A glutamate on one of the target's helices sits in the thick of this binding site, where the starting antibody meets it with an arginine and a lysine. More acidic residues lie on one side of it, and a stretch of leucines and other greasy side chains lies on the other. The target is a LysR family transcriptional regulator from Enterobacteriaceae, possibly just one domain of it, and the binder is an antibody Fv. Every structure and binding change here comes from a computational model judging predicted interfaces, with nothing measured.

The target sequence: AQQNILALLHTFETAALHMSFTKAATTLSLTQGAVSQRMRSLESMLGFRLFIRMTRKLQLTDEGERLLSVLAFSLKRISDE

The starting binder: VH: EVKLLESGPGLVAPSESLSITCTISGFEFTSGRVSWIRQPPGKGLEWLGVIYSRGYKAFNSLFKSRLSITRDNSKSQVFLEMDSLQTDDTAMYYCAKMIIVQEDSYWGQGTSVTVSS VL: EIVMTQSPKFMSTSIGDRVNITCKATQNIGQYLTWYQQKPGQSPQALIFLTSKRATGVPARFTGSGSGTDFTLTINNVKSEDLADYFCLQQFSLVNTFGSGTKLEIK

Here is the predicted structure of the unmutated complex.
């Protein structure tokens, strides 16, 4: 579970950098459906939404923006080892 | 259309406190973070801090001891307060919603603050 | 603290020239680098975000490149309206840091 959340957070960062689940899926060698499901799982674990899913675009929530701002620095330090 | 407008005192005596209000319109304020930036005359930009819609804050460590950022979501307002002003705190003060990954950047026009006797 | 070192501090150029402005971070910031333009008497406006993505309405002659610690803003075919100060900004951490700025003047 703890290892799983690090993978979900990495998927989140990749999705946010592209603002596209399809492009994130390509980068991560996953399907778009798998990325979407990881984001739903992460949101469920956190208890709040990270994305606003519109018919023709994706946006981050305020919580999503804050997570991204903390996460980039934190994940880099963890993955160094 | 998103608009941010700063309102401040203009002139402040040394050792006194600064209070600036940022009034925001044109987007759902409860989902918007707001950053504060200042620019001394003829100098570069200094990032001061940020407040998120749910109240989480982060501050530039150089200013953290003197700086307070708060918000009133019912009025779509964000407040900057700074204590113990000195002449080198003279600057243009801006509130902004800064771009990160997708959305446009929105800056107020700024409010000029002069610290002088 | 992540320090952003920007160069040159001052540049004088001619219309039609190509200009490079650089920004170096004290640590790897990934691609979390934004470029701002500030025309005289105006508030800053975003030009480039995430290193190389142009903000809405920014002409194609503005391009961004780099990664990690070294970043470049390139202005191709400089125009008179490009007279401005230019700033980089790291947004890798919650506490953002601006570079010291570059003043671009047109001869």
């Amino acid at each position: 579970a703890q290892q799983n959340i690090l993978a979900l957070l990495h998927t989140f960062e990749t999705a946010a950098l592209h603002m596209s689940f399809t492009k994130a899926a390509t980068t991560l060698s996953l399907t778009q459906g798998a990325v979407s499901q990881r984001m739903r799982s992460l949101e469920s674990m956190l208890g709040f939404r990270l994305f606003i899913r519109m018919t023709r675009k994706l946006q981050l929530t305020d919580e999503g923006e804050r997570l991204l701002s903390v996460l980039a620095f934190s994940l880099k330090r963890i993955s160094d080892e | 259309e998103v608009k941010l407008l700063e309102s401040g005192p203009g002139l402040v005596a040394p050792s006194e406190s600064l209070s600036i209000t940022c009034t925001i319109s044109g987007f759902e304020f409860t989902s918007g973070r707001v950053s504060w930036i200042r620019q001394p005359p003829g100098k570069g930009l200094e990032w001061l801090g940020v407040i998120y819609s749910r109240g989480y804050k982060a501050f530039n460590s150089l200013f953290k001891s003197r700086l307070s950022i708060t918000r009133d979501n019912s009025k779509s307002q964000v407040f900057l307060e700074m204590d113990s002003l000195q002449t080198d705190d003279t600057a243009m003060y801006y509130c902004a919603k800064m771009i990160i990954v997708q959305e446009d950047s929105y800056w107020g026009q700024g409010t000029s603050v002069t610290v002088s006797s | 603290e992540i320090v952003m070192t920007q160069s040159p501090k001052f540049m004088s150029t001619s219309i039609g020239d190509r200009v490079n402005i650089t920004c170096k971070a004290t640590q790897n910031i990934g691609q979390y680098l934004t470029w701002y333009q500030q025309k005289p008497g105006q508030s800053p406006q975003a030009l480039i975000f995430l290193t190389s993505k142009r903000a809405t309405g920014v002409p194609a002659r503005f391009t961004g490149s780099g990664s990690g610690t070294d970043f470049t803003l390139t202005i191709n075919n400089v125009k008179s309206e490009d007279l401005a100060d230019y700033f980089c900004l790291q947004q890798f951490s919650l506490v953002n840091t601006f570079g010291s700025g570059t003043k671009l003047e047109i001869k």

Residues are numbered sequentially along each chain, without an antibody numbering scheme. Binder residues are labelled heavy or light, and the rest belong to the target. That central glutamate is Glu65, paired with heavy Arg33 and heavy Lys97. In each round, a script makes substitutions in the best design so far, the parent, and the variant is compared with it.

The first round tries heavy Tyr56Ser in CDR-H2, where the tyrosine rests against Arg66. With this substitution, the binder is expected to bind about as tightly, so the parent stays. The serine still touches Arg66 and adds a hydrogen bond to it, which may make up for the missing ring.

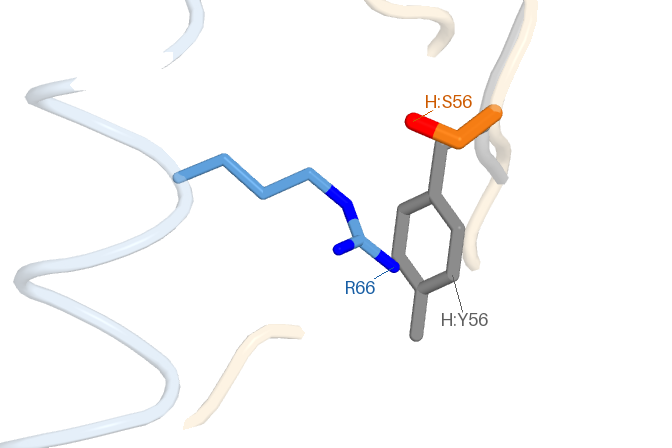
Heavy Tyr56Ser beside Arg66, with the old side chain in gray, the new one in orange and target residues in blue. Here and below, any dashes link polar atoms that lie close in one sampled model; the description keeps to bonds found in a majority of the models.

Round two combines heavy Ser31Tyr/Tyr52Glu. The serine, in CDR-H1, only grazes Asp62, while the tyrosine, in CDR-H2, lies against Asp62 and Arg66. As long as this pair is included, the binder is predicted to underperform the parent. Heavy Tyr31 finds no lasting contact. Heavy Glu52 forms a salt bridge with Arg66 but also sits against Asp62, and across the interface light Tyr32 loses its hydrogen bond to Glu13. Trading a ring for an acid beside another acid could be costly, though either substitution may be responsible.

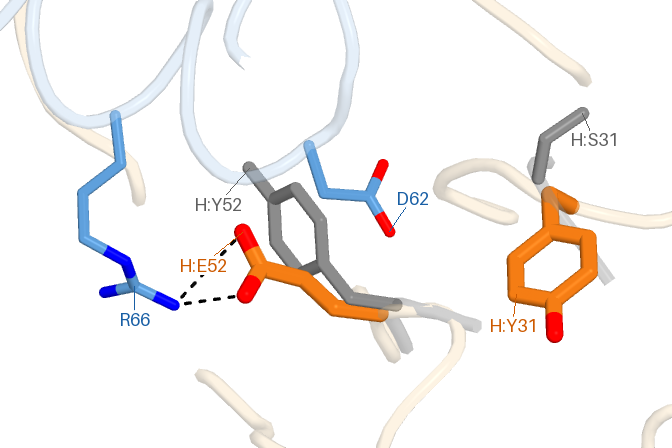
Heavy Ser31Tyr/Tyr52Glu with Asp62 and Arg66, the old binder laid onto the new pose.

Next comes heavy Val101Ile in CDR-H3, whose valine nestles among Met19, Leu60 and Leu68. The complex with this variant is predicted to be far looser than with the parent. The model cannot place the binder with confidence, so there are no new contacts to inspect. Isoleucine is only one carbon larger, which suggests that this hydrophobic hollow has little room to spare.

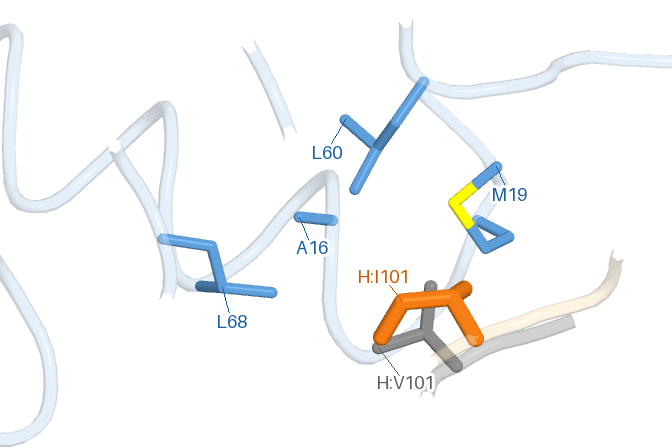
Heavy Val101Ile among Ala16, Met19, Leu60 and Leu68.

Round four pairs heavy Ile100Asp with light Lys53Tyr. The isoleucine, in CDR-H3, brushes Leu68 and Ser69, and the lysine, in CDR-L2, hydrogen bonds to the backbone of Leu17. Predicted binding by this variant trails the parent's by a wide margin, and no reliable pose emerges. Adding a negative charge and removing a positive one could each hurt on a partly acidic surface, but this round cannot separate them.

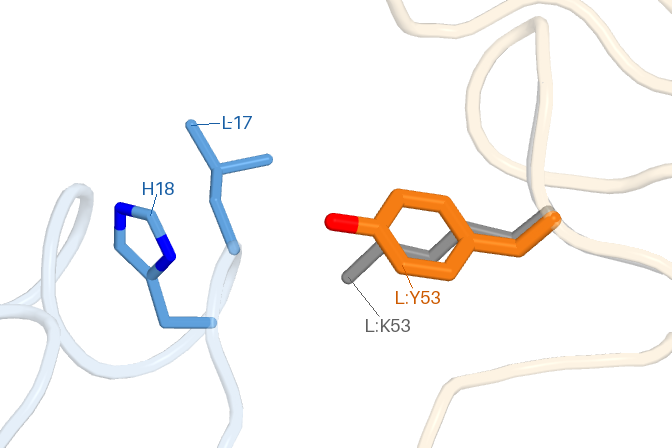
Light Lys53Tyr near Leu17 and His18, the variant laid onto the earlier design's pose.

Light Tyr32Trp changes a CDR-L1 residue that hydrogen bonds to Glu13 and leans on Leu17, Leu68 and Ala72. If the binder takes this substitution, its complex is expected to form about as readily, and the parent is kept. Tryptophan covers the same hydrophobic residues without the hydrogen bond. An aromatic face on that patch may be most of what the position needs.

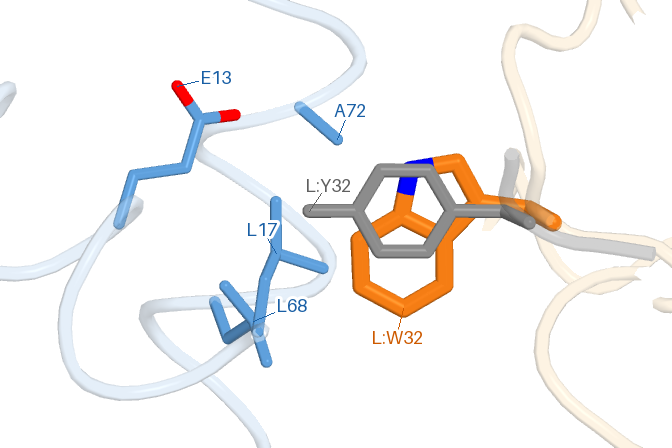
Light Tyr32Trp with Glu13, Leu17, Leu68 and Ala72.

Round six makes light Asn96Tyr in CDR-L3, where the asparagine has no consistent contact with the target. In terms of predicted binding, the variant is improved, and it becomes the parent. The tyrosine itself only skims Ser69, while heavy Gln102 now settles against Gln59 and Leu60. The ring might be propping up the neighbouring loops, but its own contact is too slight to explain the gain.

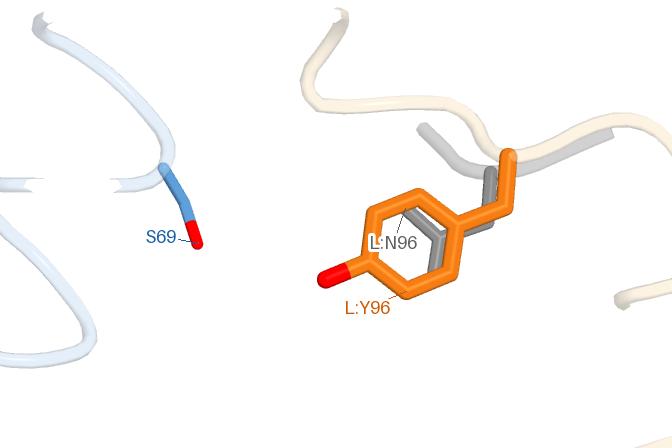
Light Asn96Tyr near Ser69.

Round seven tries heavy Tyr52Trp. In the current parent, this tyrosine lies against Asp62 and Arg66 and hydrogen bonds to Ser69. With tryptophan here, the binder is expected to bind more tightly, and the substitution is carried forward. The larger ring spreads over Glu65, Arg66 and Ser69, giving up the hydrogen bond. Charged side chains such as glutamate and arginine have nonpolar stems, and a broad ring covering them is a plausible source of the gain.

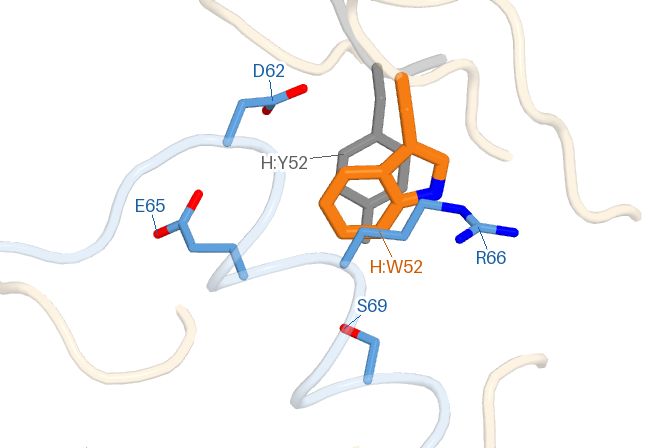
Heavy Tyr52Trp with Asp62, Glu65, Arg66 and Ser69.

Nearby in CDR-H2, heavy Arg54Lys alters a residue that forms a salt bridge with Glu63. With the lysine included, the binder is predicted to track the parent closely, so arginine stays. The salt bridge survives, suggesting that either positive side chain will serve.

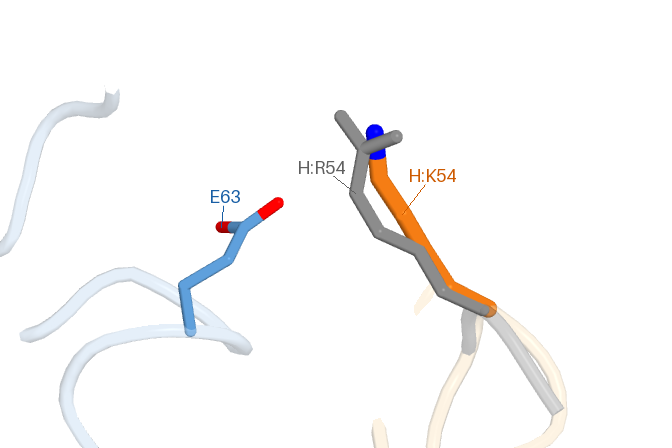
Heavy Arg54Lys beside Glu63.

Heavy Ser31Lys revisits the serine at the fringe of Asp62. The modelled complex is likely no different in strength from the parent's, and the lysine is not kept. It hardly reaches Asp62 either, and heavy Arg33 loses a backbone hydrogen bond to that residue. A positive charge probably earns little unless it is placed well enough to pair with an acid.

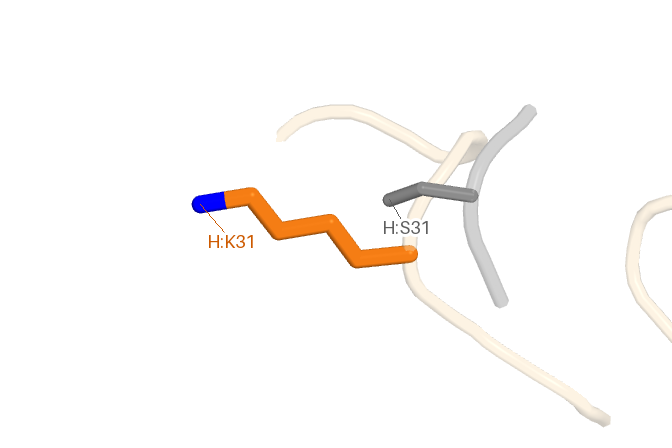
Heavy Ser31Lys, with no target residue close enough to be drawn.

Round ten combines heavy Gly32His/Val101Thr. The glycine, in CDR-H1, has only a glancing contact with Asp62, and the valine sits among Met19, Leu60 and Leu68. Predicted binding by this variant falls short of the parent's. The histidine stays at the margin, while the threonine hydrogen bonds to Glu65 and keeps Leu68 but lets go of Met19 and Leu60. A hydroxyl may be unwelcome in that greasy hollow, although the histidine could share the blame.

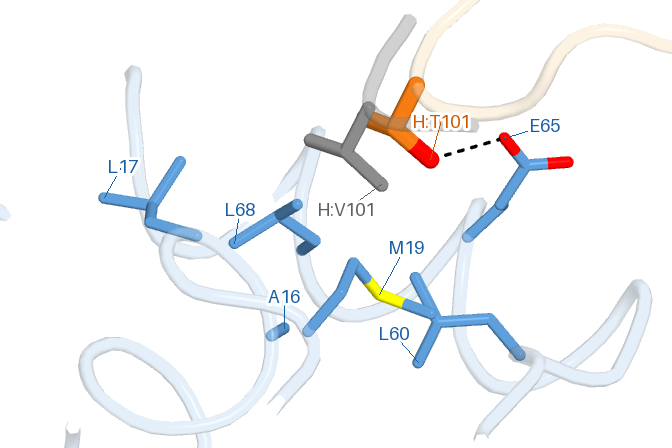
Heavy Val101Thr with Ala16, Leu17, Met19, Leu60, Glu65 and Leu68.

Heavy Ser53Ala removes a hydroxyl from a CDR-H2 residue that sits against Asp62 and hydrogen bonds to it through both backbone and side chain. If the binder undergoes this change, the complex is expected to form just as readily, and the parent stands. Alanine preserves the backbone bond and the close fit, so the hydroxyl appears dispensable.

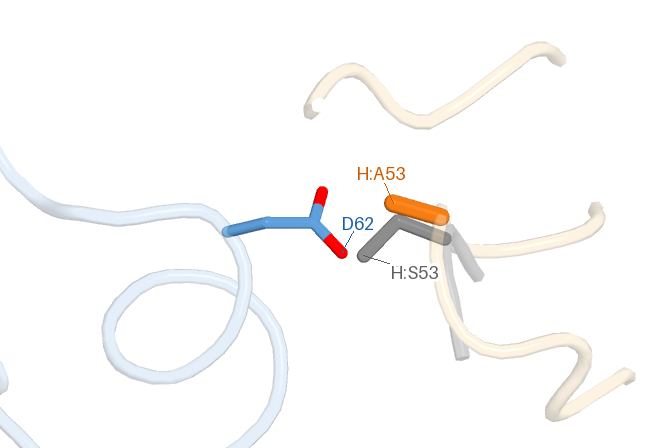
Heavy Ser53Ala beside Asp62.

Round twelve makes heavy Ile100Glu, replacing the isoleucine that lightly touches Leu68 and Ser69. As far as predicted binding goes, the variant is severely impaired, and the model finds no convincing way to seat it. An acid here would lie near both Glu65 and the hydrophobic Leu68, so charge repulsion and the cost of burying a charge are likely causes. The same could apply to the aspartate of round four.

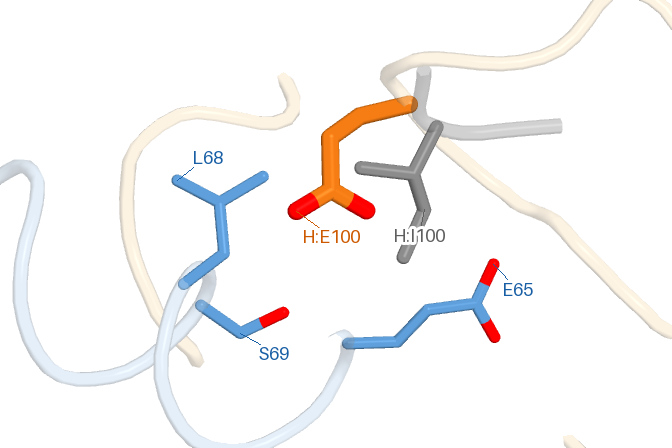
Heavy Ile100Glu near Glu65, Leu68 and Ser69, the variant laid onto the earlier design's pose.

Heavy Ser31Gly strips the side chain from the serine that grazes Asp62. With glycine, the binder is expected to bind about as tightly, so serine remains. The glycine makes no persistent contact. Since lysine also changes little, this position seems to lie outside the working interface.

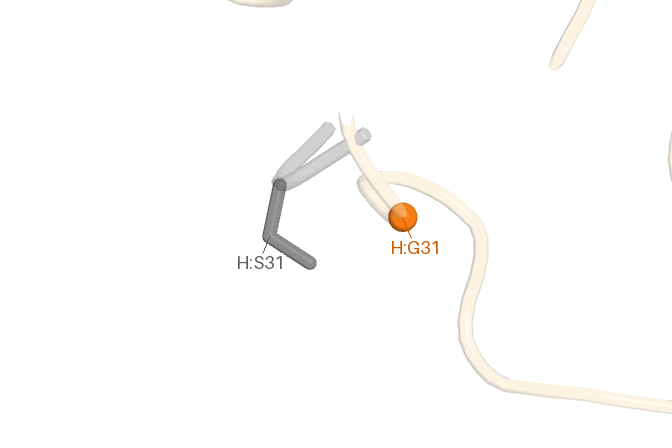
Heavy Ser31Gly, the old binder laid onto the new pose, with no target residue close enough to be drawn.

Over in CDR-L3, light Phe92Leu swaps a ring that rests on Ala72, Phe73 and Lys76. As long as it carries the leucine, the binder is predicted to keep pace with the parent, which is retained. Leucine reaches the same residues, so this end of the helix seems to want hydrophobic bulk, aromatic or not.

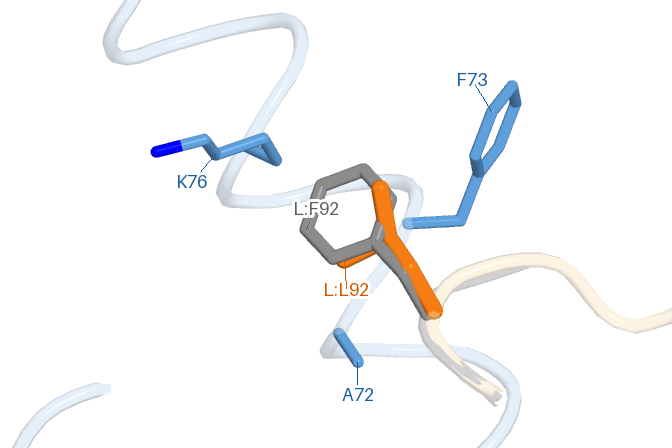
Light Phe92Leu with Ala72, Phe73 and Lys76.

Round fifteen joins heavy Gly32Ile/Ile100Phe. Both old residues make only faint contact, the glycine with Asp62 and the isoleucine with Leu68 and Ser69. The complex with this variant is predicted to be tighter, and it becomes the parent. Heavy Ile32 remains peripheral, but heavy Phe100 presses against Glu65, Leu68 and Ser69. Heavy Arg33 gains a salt bridge to Asp62, while heavy Val101 slips away from Met19 and light Tyr32 loses its bond to Glu13. The ring may fill space that isoleucine leaves open, but this round alone cannot assign the credit.

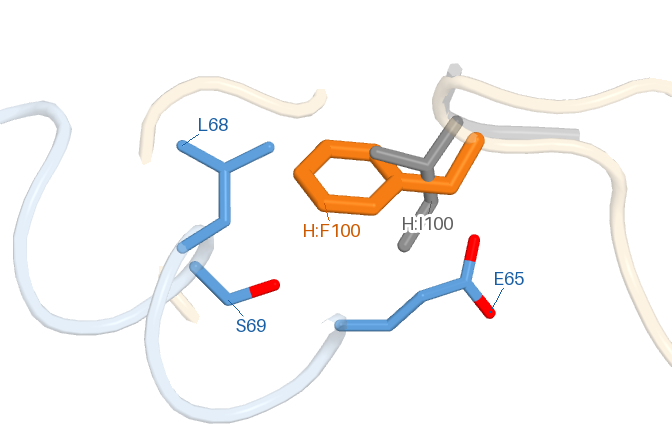
Heavy Ile100Phe with Glu65, Leu68 and Ser69.

Heavy Val101Thr now comes on its own, in a parent whose valine rests on Leu68. Predicted binding by the variant lags behind the parent's, and valine stays. Threonine keeps the Leu68 contact and adds a hydrogen bond to Glu65. Because the two side chains are so similar in shape, polarity is the likely problem: the new bond may not repay the cost of pulling a hydroxyl out of water. Together with the isoleucine result, this points to a spot that is selective for both size and chemistry.

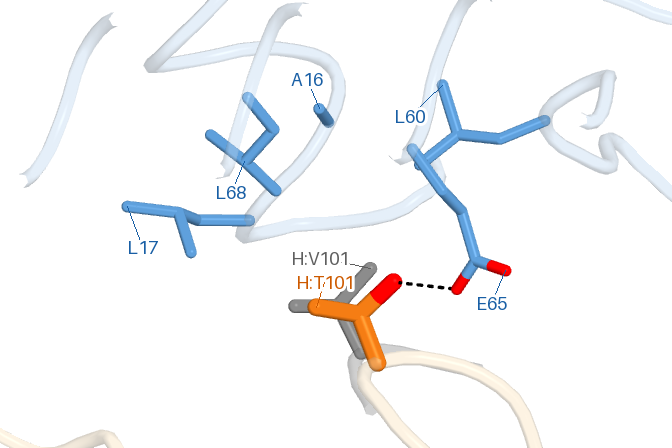
Heavy Val101Thr with Ala16, Leu17, Leu60, Glu65 and Leu68.

Heavy Phe100Ile takes away the ring lying on Glu65, Leu68 and Ser69, while leaving heavy Ile32 in place. If the binder undergoes this reversal, its complex is expected to form less readily, so phenylalanine is kept. The isoleucine only brushes Glu65 and Ser69, and heavy Lys97 loses its salt bridge to Glu65. This isolates a benefit from the phenylalanine, probably through fuller packing that also steadies the loop. What heavy Ile32 contributes remains unclear.

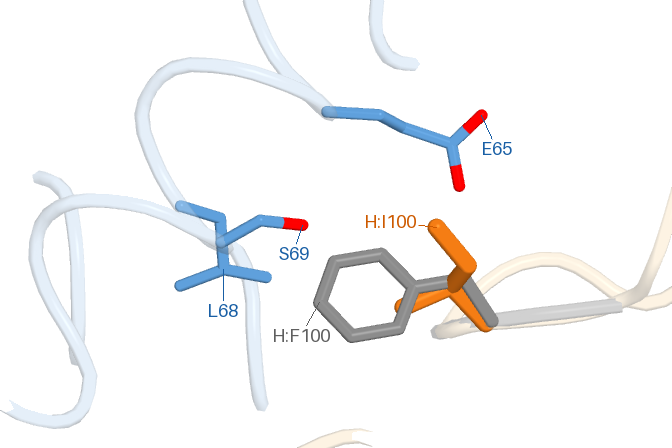
Heavy Phe100Ile with Glu65, Leu68 and Ser69.

The best design overall is the one from round fifteen, carrying heavy Gly32Ile/Tyr52Trp/Ile100Phe and light Asn96Tyr. It is predicted to bind far better than the starting design, with moderate confidence in the modelled interface.

The final binder: VH: EVKLLESGPGLVAPSESLSITCTISGFEFTSIRVSWIRQPPGKGLEWLGVIWSRGYKAFNSLFKSRLSITRDNSKSQVFLEMDSLQTDDTAMYYCAKMIFVQEDSYWGQGTSVTVSS VL: EIVMTQSPKFMSTSIGDRVNITCKATQNIGQYLTWYQQKPGQSPQALIFLTSKRATGVPARFTGSGSGTDFTLTINNVKSEDLADYFCLQQFSLVYTFGSGTKLEIK

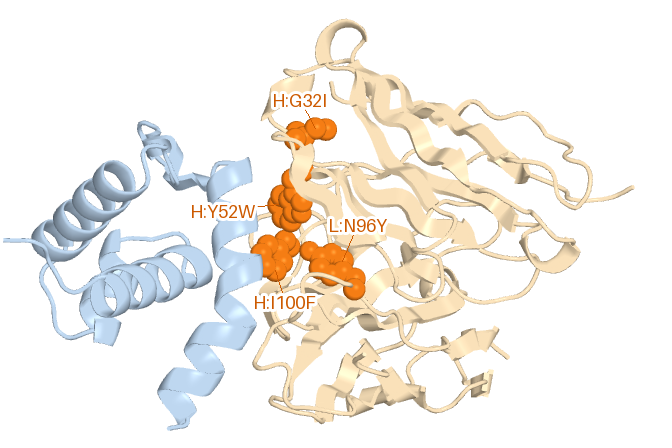
The whole final complex, with the target in pale blue, the binder in pale orange and side chains that differ from the start as orange spheres.

For this target, the predictions favor broad aromatic rings along the helix that runs through Glu65, Arg66, Leu68 and Ser69: tryptophan at heavy 52 and phenylalanine at heavy 100. They also favor a small, nonpolar valine at heavy 101 against Leu68, and tyrosine at light 96 for reasons the contacts leave open. Positive side chains at heavy 33, 54 and 97 face the acidic Asp62, Glu63 and Glu65, though only heavy 54 is varied, and it accepts arginine or lysine.

Around that core, the predictions allow more freedom. Light 32 covers Leu17 and Ala72 with tyrosine or tryptophan, light 92 covers Phe73 with phenylalanine or leucine, and heavy 31, 53 and 56 each tolerate at least one alternative. What they disfavor is an acid at heavy 100, extra bulk or a hydroxyl at heavy 101 and, less certainly, an acid in place of the ring at heavy 52.